# Fitting an antibody Fv to a DUF982 domain-containing protein

The surface covered by the binder centred on a short, largely nonpolar loop and the helices on either side of it. It belonged to a DUF982 domain-containing protein from Hyphomicrobiales, and the binder was an antibody Fv. All structures and binding effects described here were computed, and none was measured.

Target sequence: MKSHSSQALAADFTFTHVVALEIDGRWRFVETVDQALECLHEEFIGHDGPSFRRALNTCEAVFAGLVPAEGMRAAFVVAAMEAGYPFEVHARDQTLLERRIDVETENALIDVLMHTEP

Starting design: VH: QVQLQESGPGLVKPSETLSLTCSISGVEAEDLFTSWIRQSPGKGLEWIGYIPYEGFDYYNPSLKSRLTISVDTSKNQFSLKITSVTAADTAVYYCASYLASETLLRPYWGQGTPVTVSS VL: EIVLTQSPATLSVSPGGRASLSCRASQSVGRIVSWYQQKPGQAPRLVIYGDSRRATDISPRFSGSRSGTDFNLTISRMQSGDFAVYFCQQMKGGIFTFGQGTKLEIK

Predicted structure:
Amino acid sequence: MKSHSSQALAADFTFTHVVALEIDGRWRFVETVDQALECLHEEFIGHDGPSFRRALNTCEAVFAGLVPAEGMRAAFVVAAMEAGYPFEVHARDQTLLERRIDVETENALIDVLMHTEP
Amino acid sequence: QVQLQESGPGLVKPSETLSLTCSISGVEAEDLFTSWIRQSPGKGLEWIGYIPYEGFDYYNPSLKSRLTISVDTSKNQFSLKITSVTAADTAVYYCASYLASETLLRPYWGQGTPVTVSS
Amino acid sequence: EIVLTQSPATLSVSPGGRASLSCRASQSVGRIVSWYQQKPGQAPRLVIYGDSRRATDISPRFSGSRSGTDFNLTISRMQSGDFAVYFCQQMKGGIFTFGQGTKLEIK
Repeated sequence: MKSHSSQALAADFTFTHVVALEIDGRWRFVETVDQALECLHEEFIGHDGPSFRRALNTCEAVFAGLVPAEGMRAAFVVAAMEAGYPFEVHARDQTLLERRIDVETENALIDVLMHTEP
Repeated sequence: QVQLQESGPGLVKPSETLSLTCSISGVEAEDLFTSWIRQSPGKGLEWIGYIPYEGFDYYNPSLKSRLTISVDTSKNQFSLKITSVTAADTAVYYCASYLASETLLRPYWGQGTPVTVSS
Repeated sequence: EIVLTQSPATLSVSPGGRASLSCRASQSVGRIVSWYQQKPGQAPRLVIYGDSRRATDISPRFSGSRSGTDFNLTISRMQSGDFAVYFCQQMKGGIFTFGQGTKLEIK
């Protein structure tokens, strides 16, 4: 569901901490309510437990202006935990920058080894 | 039916700790998005803070150093503690919750419980 | 710190008339404003959220709008049950603030 993304002001829906999430061997970063919602819809197929449902409902409360974005970050992490996906929560600092570079390097290496066109 | 009910002592002496409970029926406390809010003649409506969840704890900065907010899932209750109270903490205290889904938002508020800080 | 200033403090309106309540934010902030109605002896009741979305069971006579840092609640065809105190509320950076209220009374 993407009906709320065009109405959002970016700063109000950006997490203060960034979630790194591993699905199918690849790490990705989730930084906003919209990104978390997209991830719940696209990457949590078959993971419809109570924490997944709570995360979806939290997203709606955030778009309504009743829960801050970091509440969605928290609910998303619990949904990831329920799904069994490895995750990391990062402050926005130099350590995160280093982690992003490592992940981008790993993904580029994976693409080369699989002969995938960029 | 979903119902929220605040309870607490009504009268608290200055410098002591105010302790309040919000009891939930008709839904699990974990399914609600809950804040504590208070209302006084001098300051009107004032948001106190959210119920903490997995590293998420958002509190009014003016009160943060004196607050503890928690949930007891076994009793289906939320709690609020404010330490070192003064007359400025005299107010009616509400727990205010929302149950949200893609197409529906349902607010639930308790009736409020008055608290007076006085010698 | 965001301060929400409501005006007027008191607004007198005849039954059947139209009320327009104003809420002004001290800073240019997000678009998410909510409006609450409170009658004597009752808890506040959400009437508008997300700037202009009506809460469940709220009459279409209630509408919310925004122009920059000015937010308005409009109530058309005022009925006896609409005379109450109205509060605006905004969230920024996880901090909620409420306006001081506008009392809407029978003229």

Binder residues are marked HC (heavy chain) or LC (light chain), and unmarked residues belong to the target. Numbering runs sequentially along each chain and follows no antibody scheme.

At the start, HC F33, HC Y50, HC Y98, HC L105, LC M91 and LC F96 surrounded the loop residues L66, V67 and P68. CDR-H2 also reached along the following helix, from E70 to V78. Each variant was built on the best design so far, called the working design, and compared with it.

## HC Y50→W and HC F56→E

With HC Y50→W and HC F56→E, the modelled interface was essentially unchanged. In CDR-H2, tryptophan kept the tyrosine's contacts with V67 and P68 but lacked its hydrogen bond to the L66 backbone. HC F56 had covered P68, E70 and G71, whereas glutamate only grazed H17, E70 and R73. New contacts of HC Y98 with V67 and LC L46 with L66 may have offset these losses. Neither change was kept.

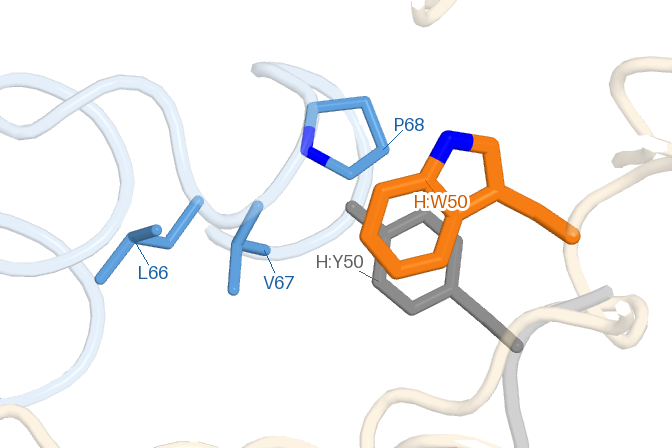
HC Y50→W beside L66, V67 and P68, with the old side chain in gray, the new one in orange and target residues in blue. Here and below, any dashes link polar atoms that lie close in one sampled model; the text follows the consensus of the predictions, so the two can differ.

## HC E54→F and LC M91→I

The pairing of HC E54→F with LC M91→I was predicted to be advantageous. In CDR-H2, phenylalanine replaced a charged side chain against V78, a more natural partner for that nonpolar helix residue. In CDR-L3, methionine had reached only P68, while the branched isoleucine met L66, V67 and P68. Both changes plausibly improved the hydrophobic fit, although their shares could not be separated and HC Y50 lost its hydrogen bond. This variant became the working design.

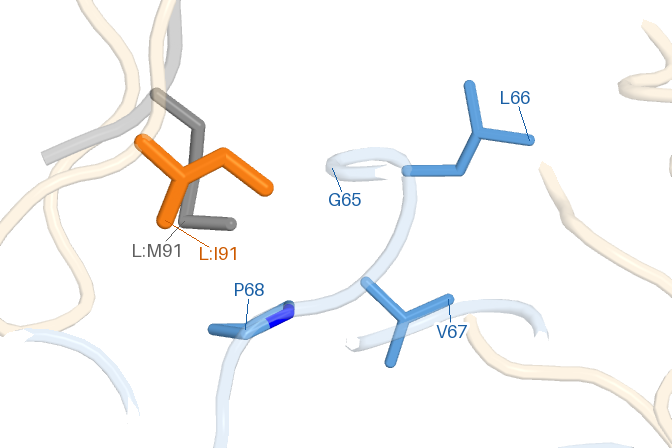
LC M91→I beside G65, L66, V67 and P68.

## HC S101→D and LC Y49→L

The modelled interface deteriorated when HC S101→D was combined with LC Y49→L. Serine and aspartate in CDR-H3 both merely brushed N57, and leucine retained the framework tyrosine's contacts with A64 and L66. Nearby, LC I91 lost L66. The contacts gave no clear explanation, though a charge without a partner can be costly at an interface. Both changes were dropped.

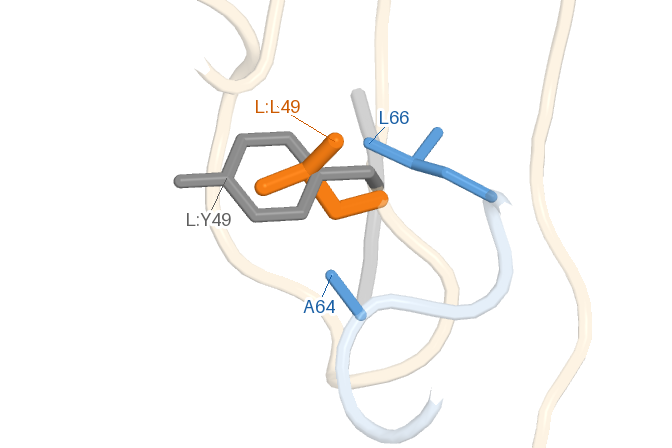
LC Y49→L beside A64 and L66.

## HC F33→A and LC I91→L

HC F33→A together with LC I91→L was predicted to be severely damaging. The CDR-H1 phenylalanine had lain across V67, P68 and G71, and alanine made no lasting contact. Leucine still met V67 and P68 but exchanged L66 for G65. Removing the ring probably left a hollow over the loop, although the leucine may also have contributed. The working design stayed as it was.

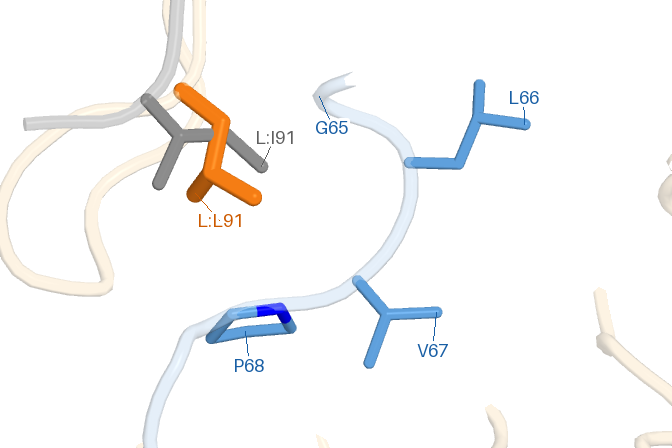
LC I91→L beside G65, L66, V67 and P68.

## LC I32→S

On its own, LC I32→S was predicted to be harmless but no help. This CDR-L1 isoleucine had only skimmed L9, F63, A64 and G65, and serine stayed in faint contact with the last two. LC R31 lost a salt bridge to D12 and gained contact with F13. Such loose contacts apparently contributed little, and the change was not kept.

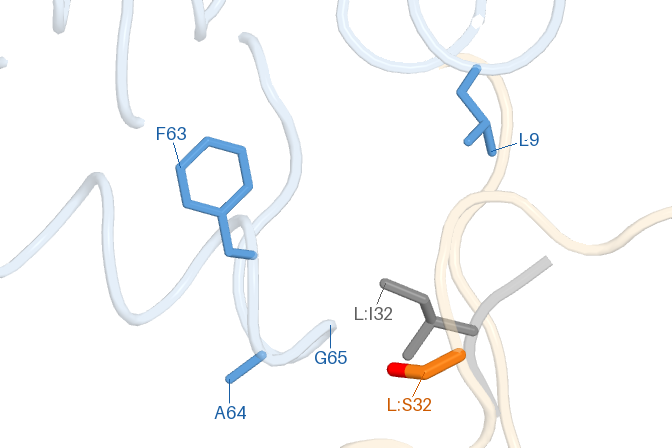
LC I32→S beside L9, F63, A64 and G65.

## HC F33→V and LC G30→S

A variant carrying HC F33→V and LC G30→S scored far below the working design. Valine held on to V67 but did not reach P68 or G71, as the ring had. In CDR-L1, serine gave up only the glycine's marginal contact with L9. The heavy-chain change was therefore the likelier cause, suggesting that a small hydrophobic group could not stand in for phenylalanine. The variant was set aside.

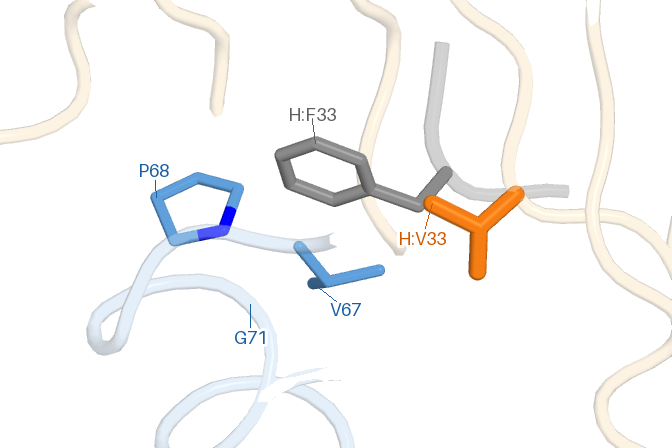
HC F33→V beside V67, P68 and G71.

## HC A100→L and LC G94→D

For HC A100→L with LC G94→D, the predicted effect was positive. In CDR-H3, leucine preserved the backbone hydrogen bond to N57 and rested against T58, where alanine had met R54. In CDR-L3, glycine had hardly reached P68. Aspartate lay against P68 and E70 and formed hydrogen bonds to T16 and the E70 backbone. An acid beside a glutamate might seem a poor choice, but backbone NH groups and hydroxyls are good partners for a carboxylate. Either change could have produced the gain, and both entered the working design.

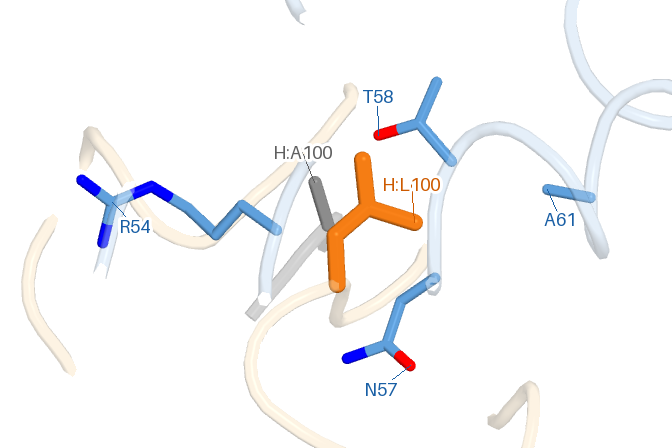
HC A100→L beside R54, N57, T58 and A61.

## HC F56→K and LC F96→W

Introducing HC F56→K and LC F96→W was predicted to be harmful. Lysine left the ring's site on P68, E70 and G71 and hydrogen-bonded to H17. In CDR-L3, tryptophan met P68, where phenylalanine had lightly touched L66. Elsewhere, HC L105 lost L66, HC Y53 lost V78, and LC D94 came close to the like charge of E70. Since the earlier variant with glutamate at HC 56 had held level, loss of that ring alone was an incomplete explanation. Neither change was kept.

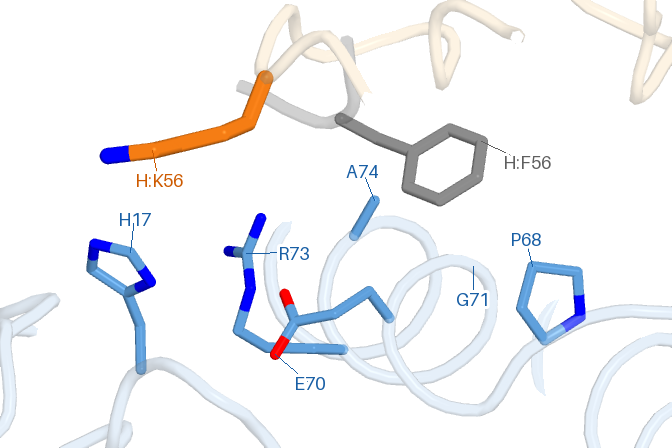
HC F56→K beside H17, P68, E70, G71, R73 and A74.

## HC F33→A and HC Y53→A

The double change HC F33→A and HC Y53→A scored below the working design. The phenylalanine had covered V67 and P68, and the CDR-H2 tyrosine had covered A74 and V78. Neither alanine maintained contact with the target. Lost nonpolar coverage of both loop and helix was the probable cost, and both rings were retained.

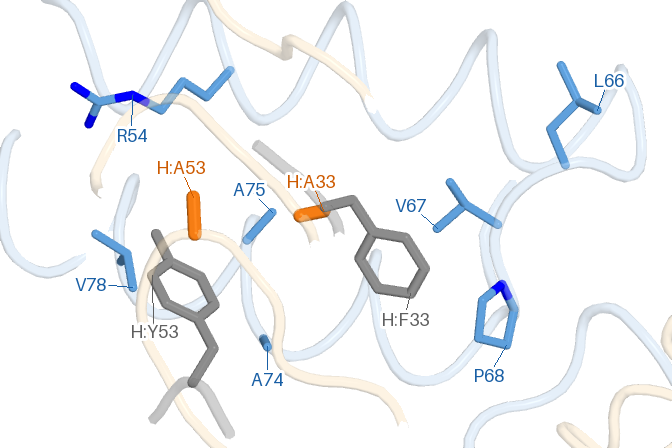
HC F33→A and HC Y53→A beside R54, L66, V67, P68, A74 and V78.

## HC F33→M and LC I32→F

With HC F33→M and LC I32→F, the modelled interface deteriorated sharply. Methionine kept V67 and P68 and added G71, so lost contact there did not explain the result, though a flexible chain may fit less snugly than a flat ring. LC I32 had met L9, F13 and G65 in the working design, while phenylalanine found no stable contact and may have been too bulky. The variant was discarded.

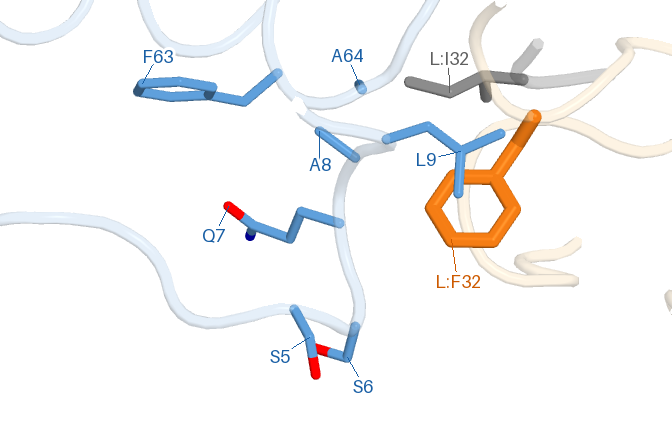
LC I32→F beside S5, S6, Q7, A8, L9, F63 and A64.

## LC G30→Y

The single change LC G30→Y scored level with the working design. Glycine had been at the fringe of A8, L9 and D12, and tyrosine settled against A8 and L9. Extra contact with this N-terminal stretch apparently brought no net benefit, so glycine stayed.

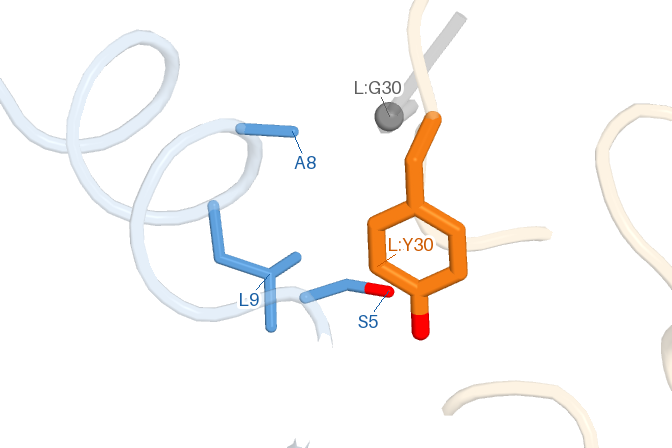
LC G30→Y beside S5, A8 and L9.

## HC Y58→R and LC Y49→V

HC Y58→R and LC Y49→V were predicted to be tolerated, without gain. The CDR-H2 tyrosine had lain against E70 and hydrogen-bonded to it, whereas arginine, despite its complementary charge, found no steady partner. Valine preserved the contacts with A64 and L66. This suggested that LC 49 did not strictly need a ring, and cast some suspicion on HC S101→D in the earlier pairing. Neither change was adopted.

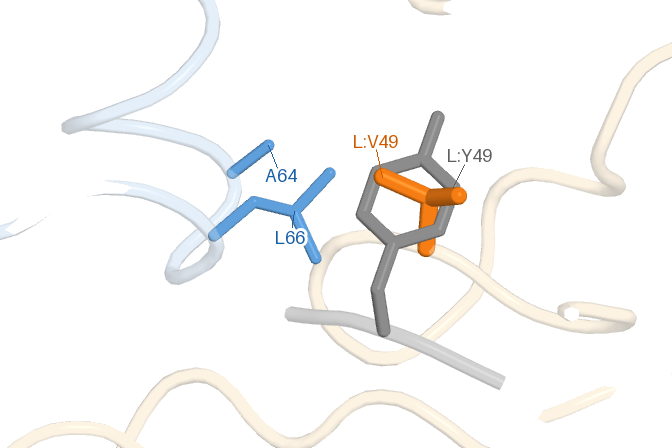
LC Y49→V beside A64 and L66.

## HC Y98→V

The modelled interface improved with HC Y98→V alone. This CDR-H3 tyrosine had rested against L66, and valine met V67 instead, with no other contacts gained or lost. A compact, wholly nonpolar side chain probably fitted more easily beside the loop than the long phenol. This variant became the working design.

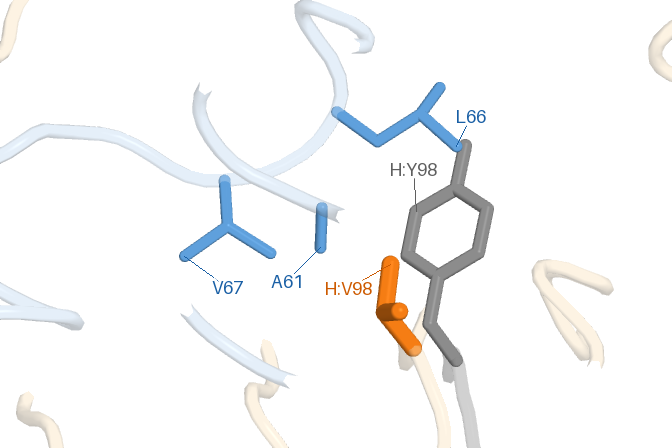
HC Y98→V beside A61, L66 and V67.

## LC G30→S and LC R31→N

The predicted effect of LC G30→S with LC R31→N was neutral. Serine came faintly into contact with D12, where glycine had touched nothing consistently, and asparagine lost the arginine's weak contact with the same residue. This edge of CDR-L1 again seemed to matter little, and the changes were not kept.

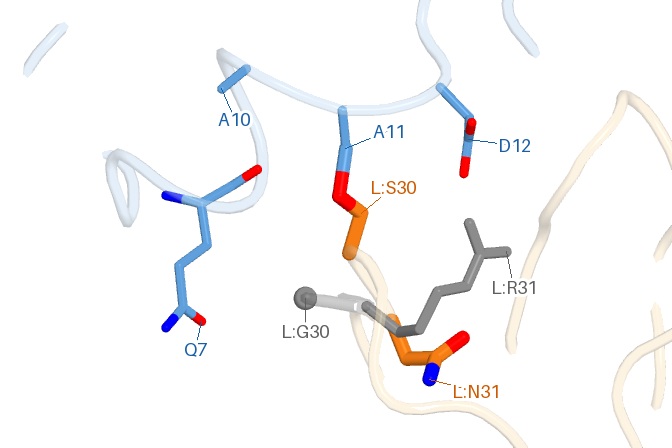
LC G30→S and LC R31→N beside Q7, A10, A11 and D12.

## What the predictions favor on this target

The best design overall carried HC E54→F, HC Y98→V, HC A100→L, LC M91→I and LC G94→D. It scored far above the starting design, and its interface was predicted with confidence.

Final design: VH: QVQLQESGPGLVKPSETLSLTCSISGVEAEDLFTSWIRQSPGKGLEWIGYIPYFGFDYYNPSLKSRLTISVDTSKNQFSLKITSVTAADTAVYYCASVLLSETLLRPYWGQGTPVTVSS VL: EIVLTQSPATLSVSPGGRASLSCRASQSVGRIVSWYQQKPGQAPRLVIYGDSRRATDISPRFSGSRSGTDFNLTISRMQSGDFAVYFCQQIKGDIFTFGQGTKLEIK

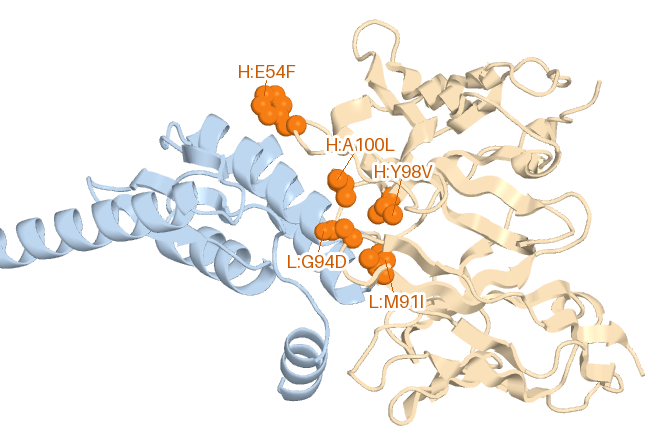
The whole final complex, with the target in pale blue, the binder in pale orange and side chains that differ from the start as orange spheres.

The predictions favor a close nonpolar fit around L66, V67 and P68, with phenylalanine at HC 33, isoleucine at LC 91 and a compact valine at HC 98. The valine was the only gain traced to a single change. On the helices, they favor aromatic rings at HC 53 and HC 54 over the V78 and M81 patch, and leucine at HC 100 against T58.

Polar groups suit the rim. In the final model, LC D94 hydrogen-bonded to the backbone of A69 and E70, CDR-H3 used its own backbone to hold N57, and HC E30 and HC D31 formed salt bridges with R54, although those two acids were never varied.

The predictions argue most consistently against replacing HC F33: every variant that did so scored lower, though each also carried another change. They also advise caution with the pairings that put aspartate at HC 101 or lysine at HC 56, and offer no reward for remodelling CDR-L1 toward the target's N-terminal stretch.